Edits to a minibinder against a bacterial sulfatase-modifying factor enzyme-like domain

The target is a sulfatase-modifying factor enzyme-like domain-containing protein from Bacteria.

Target sequence: MVANSPRHHRPSHNSSTAPTDCNLTPGGFAPIPSGWIVIGSANGQADEQPLHHVWIDAFEMAVFPVTHEAYGAFLVATGHPHPRGWGAPALSHPEQPVVGVSWHDAVAYCNWRSANGRPAQLPTEAQWERAARGRRHGRRYPWGDTIPDWVPNGGRGPLDGPWPVTLGEPNDFGLFGIAANIHEWCTNWHAVDFYERSPALNPSGPVSGVRRASRGGAWRHAITVSPVASRSKLDPTYRYTDFGFRLARSTPRSP

Starting binder, the first baseline: MDIELLNLTAKERTKKAFGQLYQKLVLSKDPKAQEFKKLIDNEKDKDKKNEIYIKYYDYLEIDR

In silico complex, binder last:
């Protein structure tokens, strides 16, 4: 009999200190405050330039990517078609993020969750970058300018695939795996030149496009190629086994 | 919210925001701000200068 359960709780959850990031919102969402942020990279790829300031309204970001277990409940409830690689041992631990989902699959999940609770959606790229940077403008990675020791080389965690969503330490908004684990679908279209023409308030990408945006890099890549400012994109119909997603939702407003 | 930034282009917003940061550097008595100012004044590469501005921006946020 295995006395040491692999379902270990996060080390800081038993803290009684009220303001610690370990005691973030119940139900798996963290509040992300409104504010001006600097988007992009001065020395990155062409689509990361220019550096520019945008205002992002307050919102909530899911602490974890949508898990294999949570997506499984959606499949049972709706009969939605299975992700690519569903059932493969390396991709199917309940605590792994779901992968092999298209952008359309991710949106369908968001619609199902919205019908059964508060409205939820994929984040915009700007919301994602805001959340990943945390309380700093200049962080290279969600945890700072250096790669934490717990990040596996090449991103391959103990399951030879996506990491369990609880692996490692959260960023300073309390978000786990917001880099390196999976490419995360965002709601907006990608355009190489969007930053040059970005509006100042809550940018949501161009009105049309060919590929949907994604962020964060994935378990198959060295984290050094996936700093917070890095942008990616993919045909929204593709089901790659290193693409998944997490939810965002609006903060309720007082009348 | 700095309403003046809402109507500027992306490049104009960045120039104005970093100009405001530089003014804070000039007026600051903080020894750390003096270090940032020296780095900015001596840096000729625009991209490296922008990274120094961002580090100062983050330094100011820590004090809040």
């Amino acid at each position: 009999m295995v006395a040491n359960s692999p379902r270990h709780h996060r080390p800081s959850h038993n803290s009684s200190t009220a303001p610690t990031d370990c005691n973030l919102t119940p139900g798996g969402f963290a509040p992300i405050p409104s504010g001006w942020i600097v988007i992009g990279s001065a020395n990155g790829q062409a689509d990361e330039q220019p550096l520019h300031h945008v205002w992002i309204d307050a919102f909530e970001m899911a602490v974890f990517p949508v898990t294999h277990e949570a997506y499984g409940a959606f499949l049972v409830a709706t009969g939605h078609p299975h992700p690519r690689g569903w059932g493969a041992p390396a991709l199917s631990h309940p605590e792994q993020p779901v992968v092999g989902v298209s952008w359309h699959d991710a949106v369908a999940y968001c619609n199902w969750r919205s019908a059964n609770g508060r409205p939820a959606q994929l984040p915009t790229e700007a919301q994602w970058e805001r959340a990943a940077r945390g309380r700093r403008h200049g962080r290279r990675y969600p945890w700072g300018d250096t790669i934490p020791d717990w990040v596996p080389n090449g991103g391959r965690g103990p399951l030879d695939g996506p990491w369990p969503v609880t692996l490692g330490e959260p960023n300073d908004f309390g978000l786990f795996g917001i880099a390196a684990n999976i490419h995360e679908w965002c709601t907006n279209w990608h355009a190489v030149d969007f930053y040059e023409r970005s509006p100042a308030l809550n940018p949501s990408g161009p009105v049309s496009g060919v590929r949907r945006a994604s962020r964060g890099g994935a378990w198959r890549h060295a984290i050094t190629v996936s700093p917070v400012a890095s942008r990616s994109k993919l045909d929204p119909t593709y089901r790659y086994t290193d693409f998944g997603f997490r939810l965002a939702r609006s903060t309720p407003r007082s009348p | 919210m700095d309403i003046e930034l809402l109507n500027l282009t992306a490049k104009e917003r960045t120039k104005k925001a970093f100009g405001q940061l530089y003014q804070k550097l000039v007026l600051s008595k903080d020894p750390k701000a003096q270090e940032f100012k020296k780095l900015i004044d001596n840096e000729k590469d625009k991209d490296k200068k922008n990274e120094i501005y961002i580090k100062y921006y983050d330094y100011l946020e820590i004090d809040r």

Every structure and binding effect described here is computed; nothing has been measured.

1. Arg13, in the binder's second helix, hydrogen-bonds through its side chain to the backbone of target His53 and Ser198 and rests on Ala200. Asp47, in the fourth helix, touches target Ala42. Would R13I + D47V likely compromise the hold of the binder on the target? Yes, the predicted hold is weaker, and the baseline stays. Ile13 now sits against Trp36 and His53, while Val47 touches Ala42 and Asn43. Binder Thr14 also loses its hydrogen bond to the backbone of Leu51. A likely factor is that isoleucine's side chain cannot hydrogen-bond as arginine's does, though the two edits are not separated.

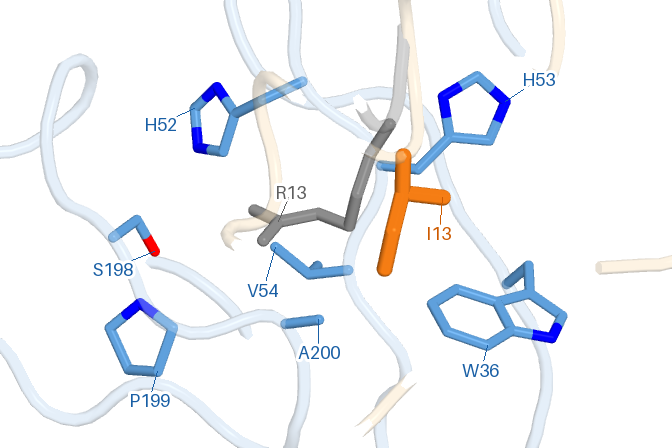
Close-up of R13I, with the old side chain in gray, the new one in orange and target residues, including Trp36, His53, Ser198 and Ala200, in blue. Throughout, dashed lines are the polar contacts of just the one model drawn; a bond that most other predictions lack is treated as absent in the text.

2. Lys55, in the binder's fourth helix, forms a salt bridge with target Asp145. Does K55L reduce the binder's predicted affinity for the target? No, it leaves it about as it is, and the baseline is unchanged. Leu55 has no lasting contact with the target, and being uncharged it cannot replace the salt bridge. The inference is that this charge pair contributes little to the predicted binding.

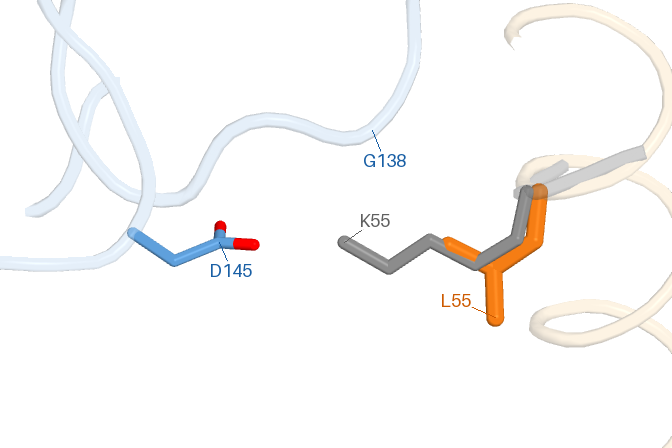
Close-up of K55L, with target residues Gly138 and Asp145.

3. This step changes three binder residues. Leu5, in the first helix, lies on target Trp36; Lys55 pairs with Asp145; Tyr57, in the fourth helix, lies against Val38 and His137. Could one say whether L5N + K55R + Y57F is expected to be a favourable change for binding the target? No, it is strongly unfavourable by prediction, and the baseline stays. The model no longer places the binder reliably, so no new contacts can be read. Asparagine is a poorer match than leucine for the greasy face of Trp36, and phenylalanine lacks tyrosine's hydroxyl. Either could matter, but the step does not say which does.

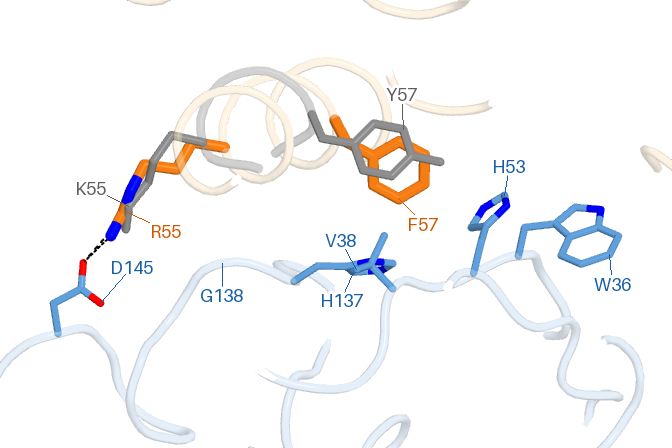
Close-up of Y57F and K55R, with target residues including Val38, His137 and Asp145.

4. Ala10, in the binder's second helix, touches only His52 of the target. Would A10P likely compromise the hold of the binder on the target? Unlikely; the predicted hold tightens, and the edited design becomes the baseline. Pro10 still touches His52 and now also meets Tyr195, Glu196, Arg197 and Ser198. Proline's larger nonpolar side chain probably helps by covering more of the target's surface. As the only edit in the step, it accounts for the predicted gain.

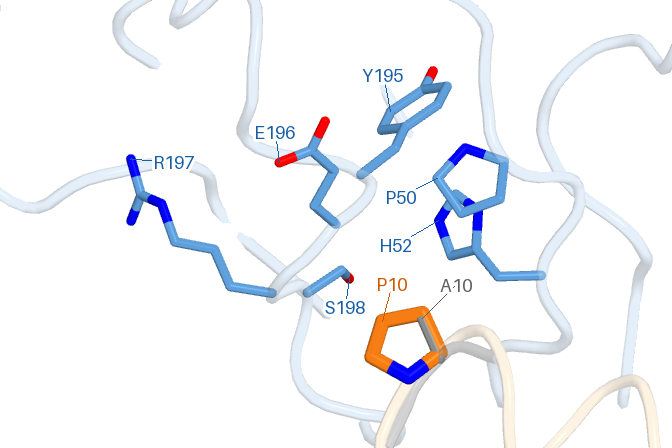
Close-up of A10P, with target residues including His52, Tyr195, Glu196, Arg197 and Ser198.

5. In the new baseline, binder Tyr57 touches target Val38, His53 and His137, and it also hydrogen-bonds to His53. Does Y57L reduce the binder's predicted affinity for the target? Yes, by a large margin, so the baseline stays. The binder loses its dependable modelled placement, and Leu57 has no contacts that can be trusted. Leucine is nonpolar and cannot hydrogen-bond to His53, which is a plausible reason. Here the edit stands alone, so the predicted loss belongs to position 57.

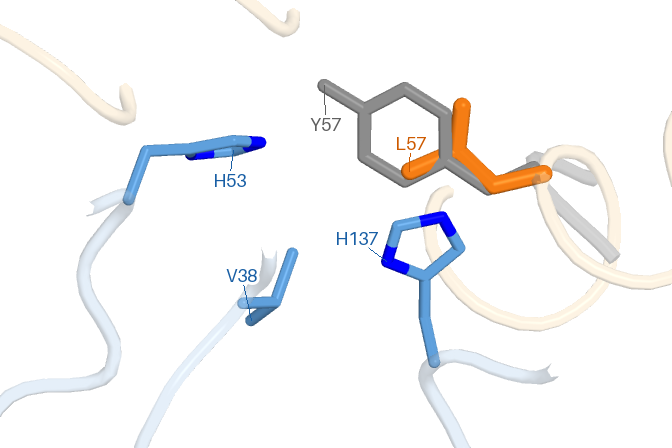
Close-up of Y57L, with target residues Val38, His53 and His137.

6. Leu6, in the binder's first helix, rests on target Trp36. Ile54, in the fourth, sits against Leu51 and His137. Is L6G + I54E, one might ask, expected to be a favourable change for binding the target? No, it is strongly unfavourable in the predictions, and the baseline stays. The model again fails to settle the binder on the target. Glycine has no side chain to cover Trp36, and glutamate brings a charge to a spot beside Leu51. Both are reasonable suspects, and they cannot be told apart.

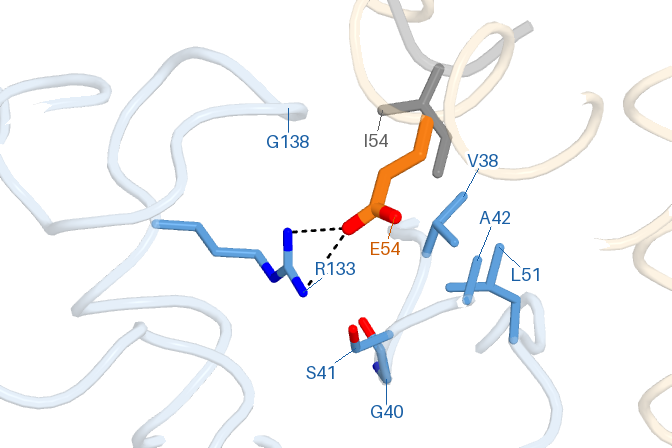
Close-up of I54E, with target residues including Val38, Ala42, Leu51 and Gly138.

7. Three binder residues change here. Arg13 hydrogen-bonds to the backbone of target His53 and Ser198 and touches Ala200; Glu51, in the fourth helix, hydrogen-bonds to Asn43; Ile54 touches Leu51 and His137. Would R13K + E51V + I54V likely compromise the hold of the binder on the target? Yes, the predicted hold is badly weakened, and the baseline stays. No reliable placement emerges, so the new contacts are unknown. Valine cannot make glutamate's hydrogen bond to Asn43, which may contribute. Lysine keeps arginine's positive charge and valine resembles isoleucine, yet the share of each edit remains open.

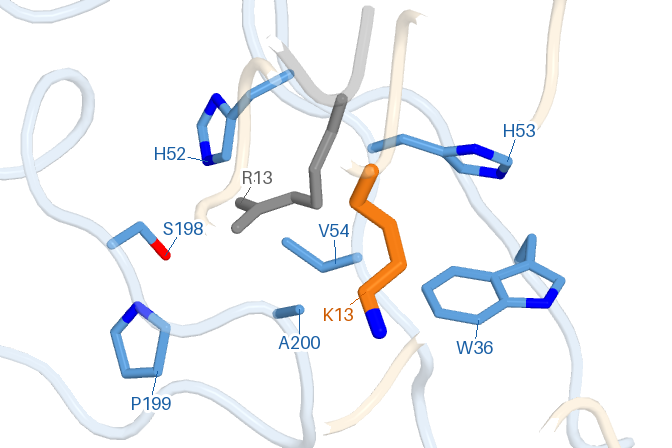
Close-up of R13K, with target residues including Trp36, His53, Ser198 and Ala200.

8. Binder Glu51 hydrogen-bonds to target Asn43, and Tyr57 both touches Val38, His53 and His137 and hydrogen-bonds to His53. Does E51N + Y57F reduce the binder's predicted affinity for the target? Yes, it reduces it greatly, and the baseline stays. Asn51 only brushes Ala42, and Phe57 keeps His137 alone. Binder Ile54 gains Val38, but Thr14 loses His53. Phenylalanine retains the aromatic ring without the hydroxyl, so the lost hydrogen bond to His53 is a likely part of the cost, along with the one lost at Asn43.

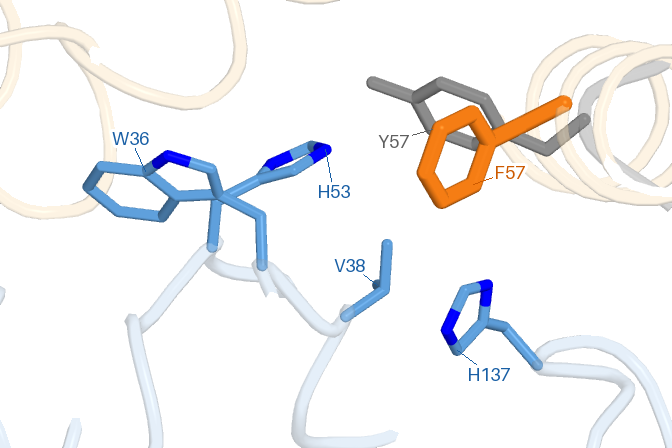
Close-up of Y57F, with target residues Trp36, Val38, His53 and His137.

9. Asp2, in the loop at the binder's start, makes slight contact with target Trp36, and Leu6 rests on the same tryptophan. Pro10 covers His52, Tyr195, Glu196, Arg197 and Ser198. Would D2A + L6S + P10R be called a favourable change for binding the target? No, the prediction is strongly unfavourable, and the baseline stays. The binder has no trustworthy modelled placement. Arginine at position 10 would bring a positive charge near target Arg197, and serine is smaller and more polar than leucine. Either may hurt, but the step does not isolate them.

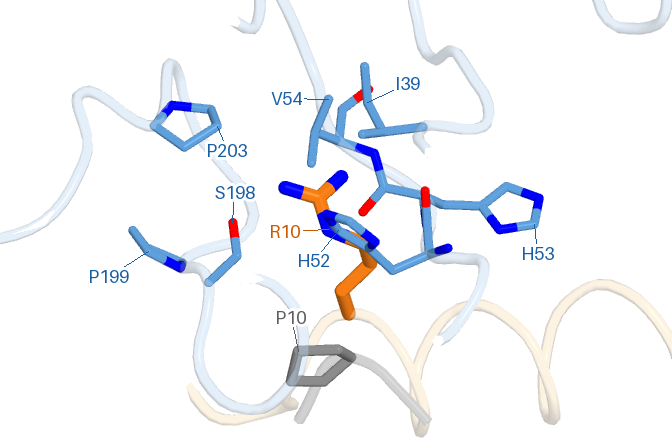
Close-up of P10R, the variant laid onto the earlier design's pose, with target residues including His52, His53 and Ser198.

10. Ala17, in the binder's second helix, touches target His53. Would A17I likely compromise the hold of the binder on the target? Unlikely; the predicted hold tightens, and the edited design becomes the baseline. Ile17 still touches His53. Elsewhere, binder Met1 reaches Leu201, Arg13 reaches Trp36, and Thr14 moves its hydrogen bond from the backbone of Leu51 to that of His53. Pro10 loses Tyr195, and Tyr57 loses its hydrogen bond to His53. Isoleucine's larger nonpolar side chain probably fills space better than alanine's.

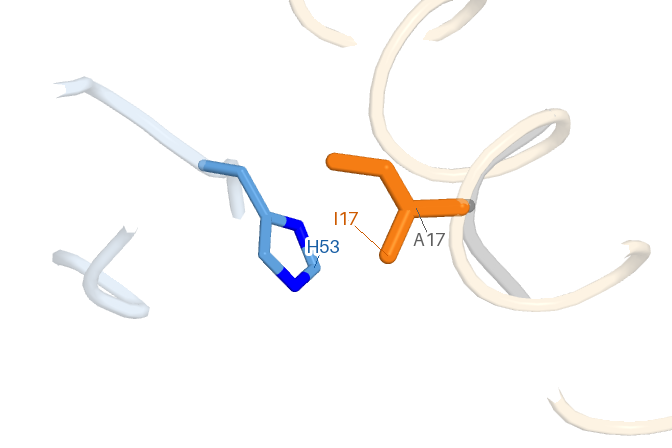
Close-up of A17I, with target residue His53.

11. Binder Pro10 now touches target His52, Glu196, Arg197 and Ser198, while Ile54 touches Val38, Leu51 and His137. Does P10A + I54E reduce the binder's predicted affinity for the target? Yes, severely, and the baseline stays. The modelled placement is lost once more, leaving no contacts to read. Alanine offers less surface than proline, and glutamate puts a charge where a nonpolar side chain had been. The second change looks the more drastic chemically, but that is an inference, as the two arrive together.

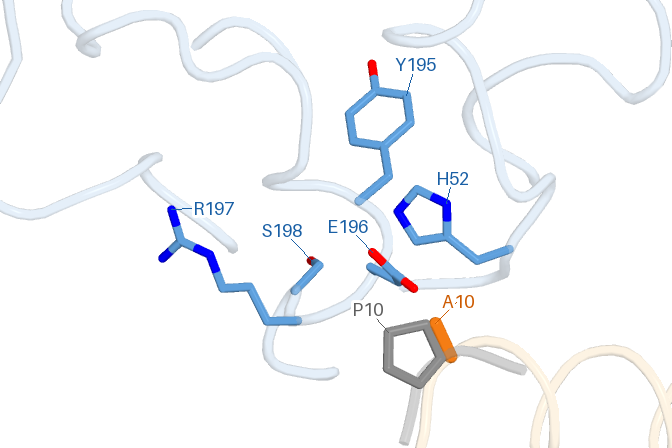
Close-up of P10A, with target residues His52, Tyr195, Glu196, Arg197 and Ser198.

12. Arg64 is the binder's last residue, in a loop, with no lasting contact with the target. Is R64Q expected to be a favourable change for binding the target? It is neutral, neither favourable nor harmful by prediction, and the baseline is unchanged. Gln64 also has no lasting contact. The likely reason is simply that the side chain is too far from the target for its charge to matter much.

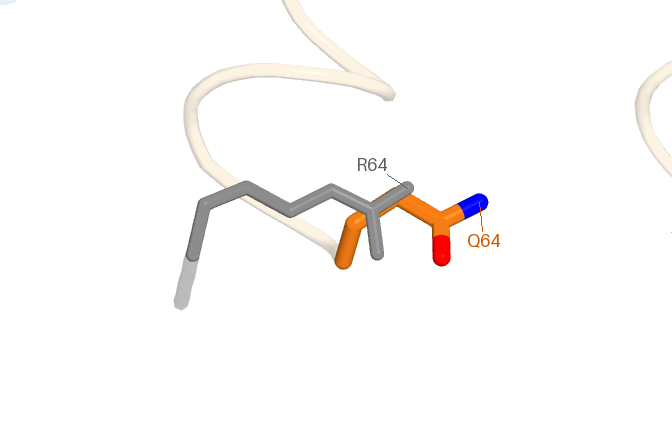
Close-up of R64Q, the old binder laid onto the new pose, with no target residue close enough to be drawn.

13. Asn50, in the binder's fourth helix, has no lasting contact with the target, and Tyr57 touches Val38 and His137. Would N50T + Y57E likely compromise the hold of the binder on the target? Unlikely; the predicted hold tightens, and the pair enters the baseline. Thr50 touches Ala42 and Leu51, and Glu57 touches His53 and hydrogen-bonds to it. There are losses too: Arg13 gives up its hydrogen bond to the backbone of Ser198, and Phe18 gives up Leu51. A polar partner for His53 may explain part of the gain, though Thr50 could equally contribute.

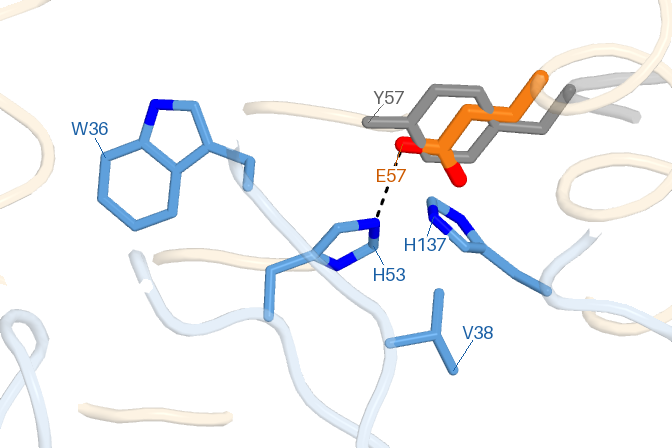
Close-up of Y57E, with target residues Trp36, Val38, His53 and His137.

14. Binder Lys55 forms its salt bridge with target Asp145, Glu57 touches and hydrogen-bonds to His53, and Arg64 touches nothing. Does K55R + E57Q + R64Q reduce the binder's predicted affinity for the target? No, it raises it, and the edited design becomes the baseline. Gln57 hydrogen-bonds to both His53 and His137 and touches the latter. Arg55 loses the salt bridge, and Gln64 remains free of the target. The second histidine partner is the likeliest source of the gain, but the edits are not tested separately here.

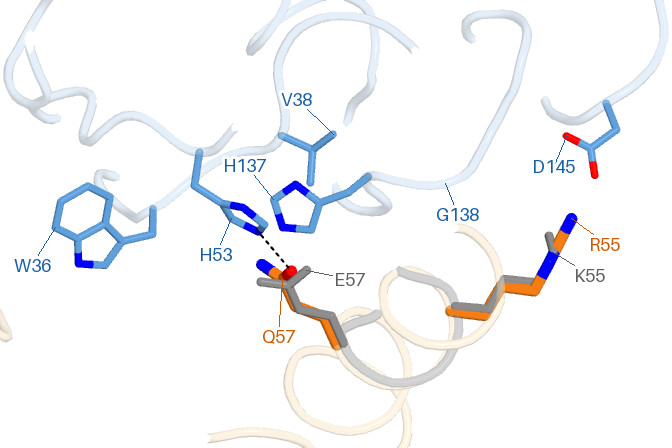
Close-up of E57Q and K55R, with target residues including His53, His137 and Asp145.

15. Phe18, in the binder's second helix, lies on target His53; Arg55 has no lasting contact; Gln57 hydrogen-bonds to His53 and His137. Could F18L + R55A + Q57N be judged a favourable change for binding the target? No, it is strongly unfavourable by prediction, and the baseline stays. Leu18 only grazes His53, and Asn57 makes no lasting contact. Binder Glu61 loses its hydrogen bond to His137, while Arg13 regains one to the backbone of Ser198 and Ile17 gains Trp36. Asparagine is polar like glutamine but shorter, which may be why it loses both histidines. The weaker contact at position 18 may also count.

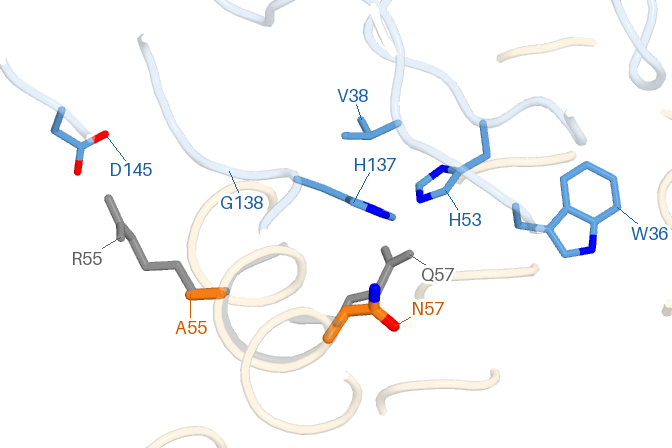
Close-up of Q57N and R55A, with target residues including His53, His137 and Asp145.

16. Binder Leu6 rests on target Trp36 and Leu201. Arg13 touches Trp36 and Ala200 and hydrogen-bonds to the backbone of His53. Would L6V + R13F likely compromise the hold of the binder on the target? Yes, the predicted hold is much weaker, and the baseline stays. Val6 has no lasting contact, and Phe13 touches only Trp36 and His53. Nearby, Met1 loses Trp36 and Lys11 loses Pro50. Valine is smaller than leucine, and phenylalanine's side chain cannot hydrogen-bond, so both edits plausibly cost something.

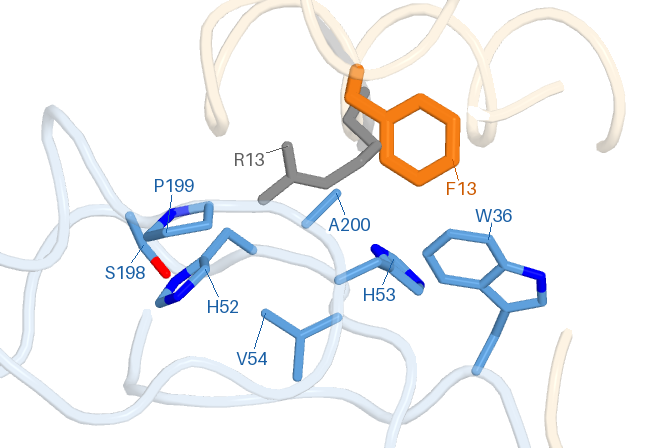
Close-up of R13F, with target residues including Trp36, His53 and Ala200.

17. Arg13 again touches target Trp36 and Ala200 and hydrogen-bonds to the backbone of His53. Its neighbour Thr14 touches His53 and hydrogen-bonds to both its side chain and its backbone. Does R13M + T14L reduce the binder's predicted affinity for the target? Yes, it reduces it greatly, and the baseline stays. No dependable placement is modelled. Methionine and leucine have nonpolar side chains, so neither can supply the lost hydrogen bonds; that is the probable reason, with the shares undivided.

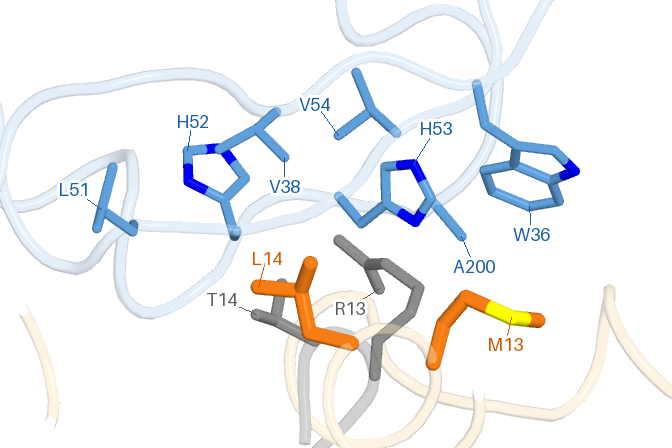
Close-up of R13M and T14L, with target residues including Trp36, Leu51, His53 and Ala200.

The best design overall is the baseline left by step 14. It differs from the start by A10P + A17I + N50T + K55R + Y57Q + R64Q, and it is predicted to bind far better than the start.

Final binder: MDIELLNLTPKERTKKIFGQLYQKLVLSKDPKAQEFKKLIDNEKDKDKKTEIYIRYQDYLEIDQ

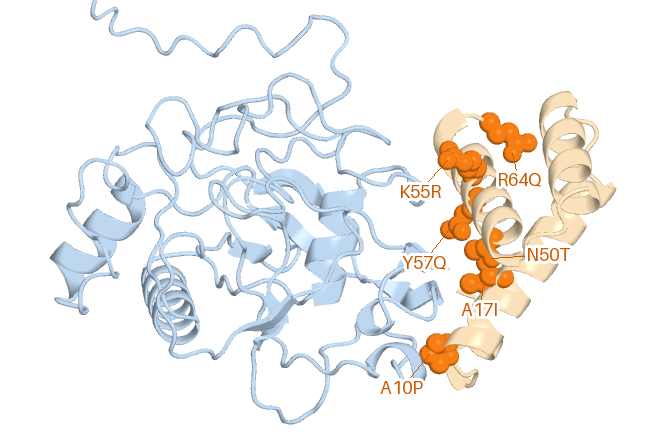
The whole final complex, with the target in pale blue, the binder in pale orange and the side chains that differ from the start as orange spheres.

What does this target want from a binder, as far as the predictions go? Around Trp36 and Leu201 they favor nonpolar side chains at binder positions 5 and 6. Leucine serves at both, and every replacement tried there belongs to a losing set, though never alone. Position 10 favors proline over alanine beside His52 and residues 196 to 198, and position 17 favors isoleucine over alanine at His53. Those two preferences come from single edits.

His53 and His137 favor a polar side chain of sufficient length at position 57. Glutamate and then glutamine appear in improving sets, leucine alone fails badly, and phenylalanine and asparagine fall in losing sets. Arginine at 13 and threonine at 14 look worth keeping for their hydrogen bonds to His53. Isoleucine, methionine, phenylalanine and even lysine at 13 all sit in losing sets, but none is tested by itself. Position 54 seems to want isoleucine against Val38, Leu51 and His137, and a charge there is best avoided, with the same caution about grouped edits. Glutamate at 51 and phenylalanine at 18 also merit keeping, on thinner evidence.

Positions 55 and 64 look permissive: losing the salt bridge to Asp145 changes little by itself, and the chain's end does not touch the target. The predictions therefore favor spending edits on the contacts with Trp36, His53 and His137, matching nonpolar to nonpolar and keeping hydrogen-bonding side chains beside the histidines.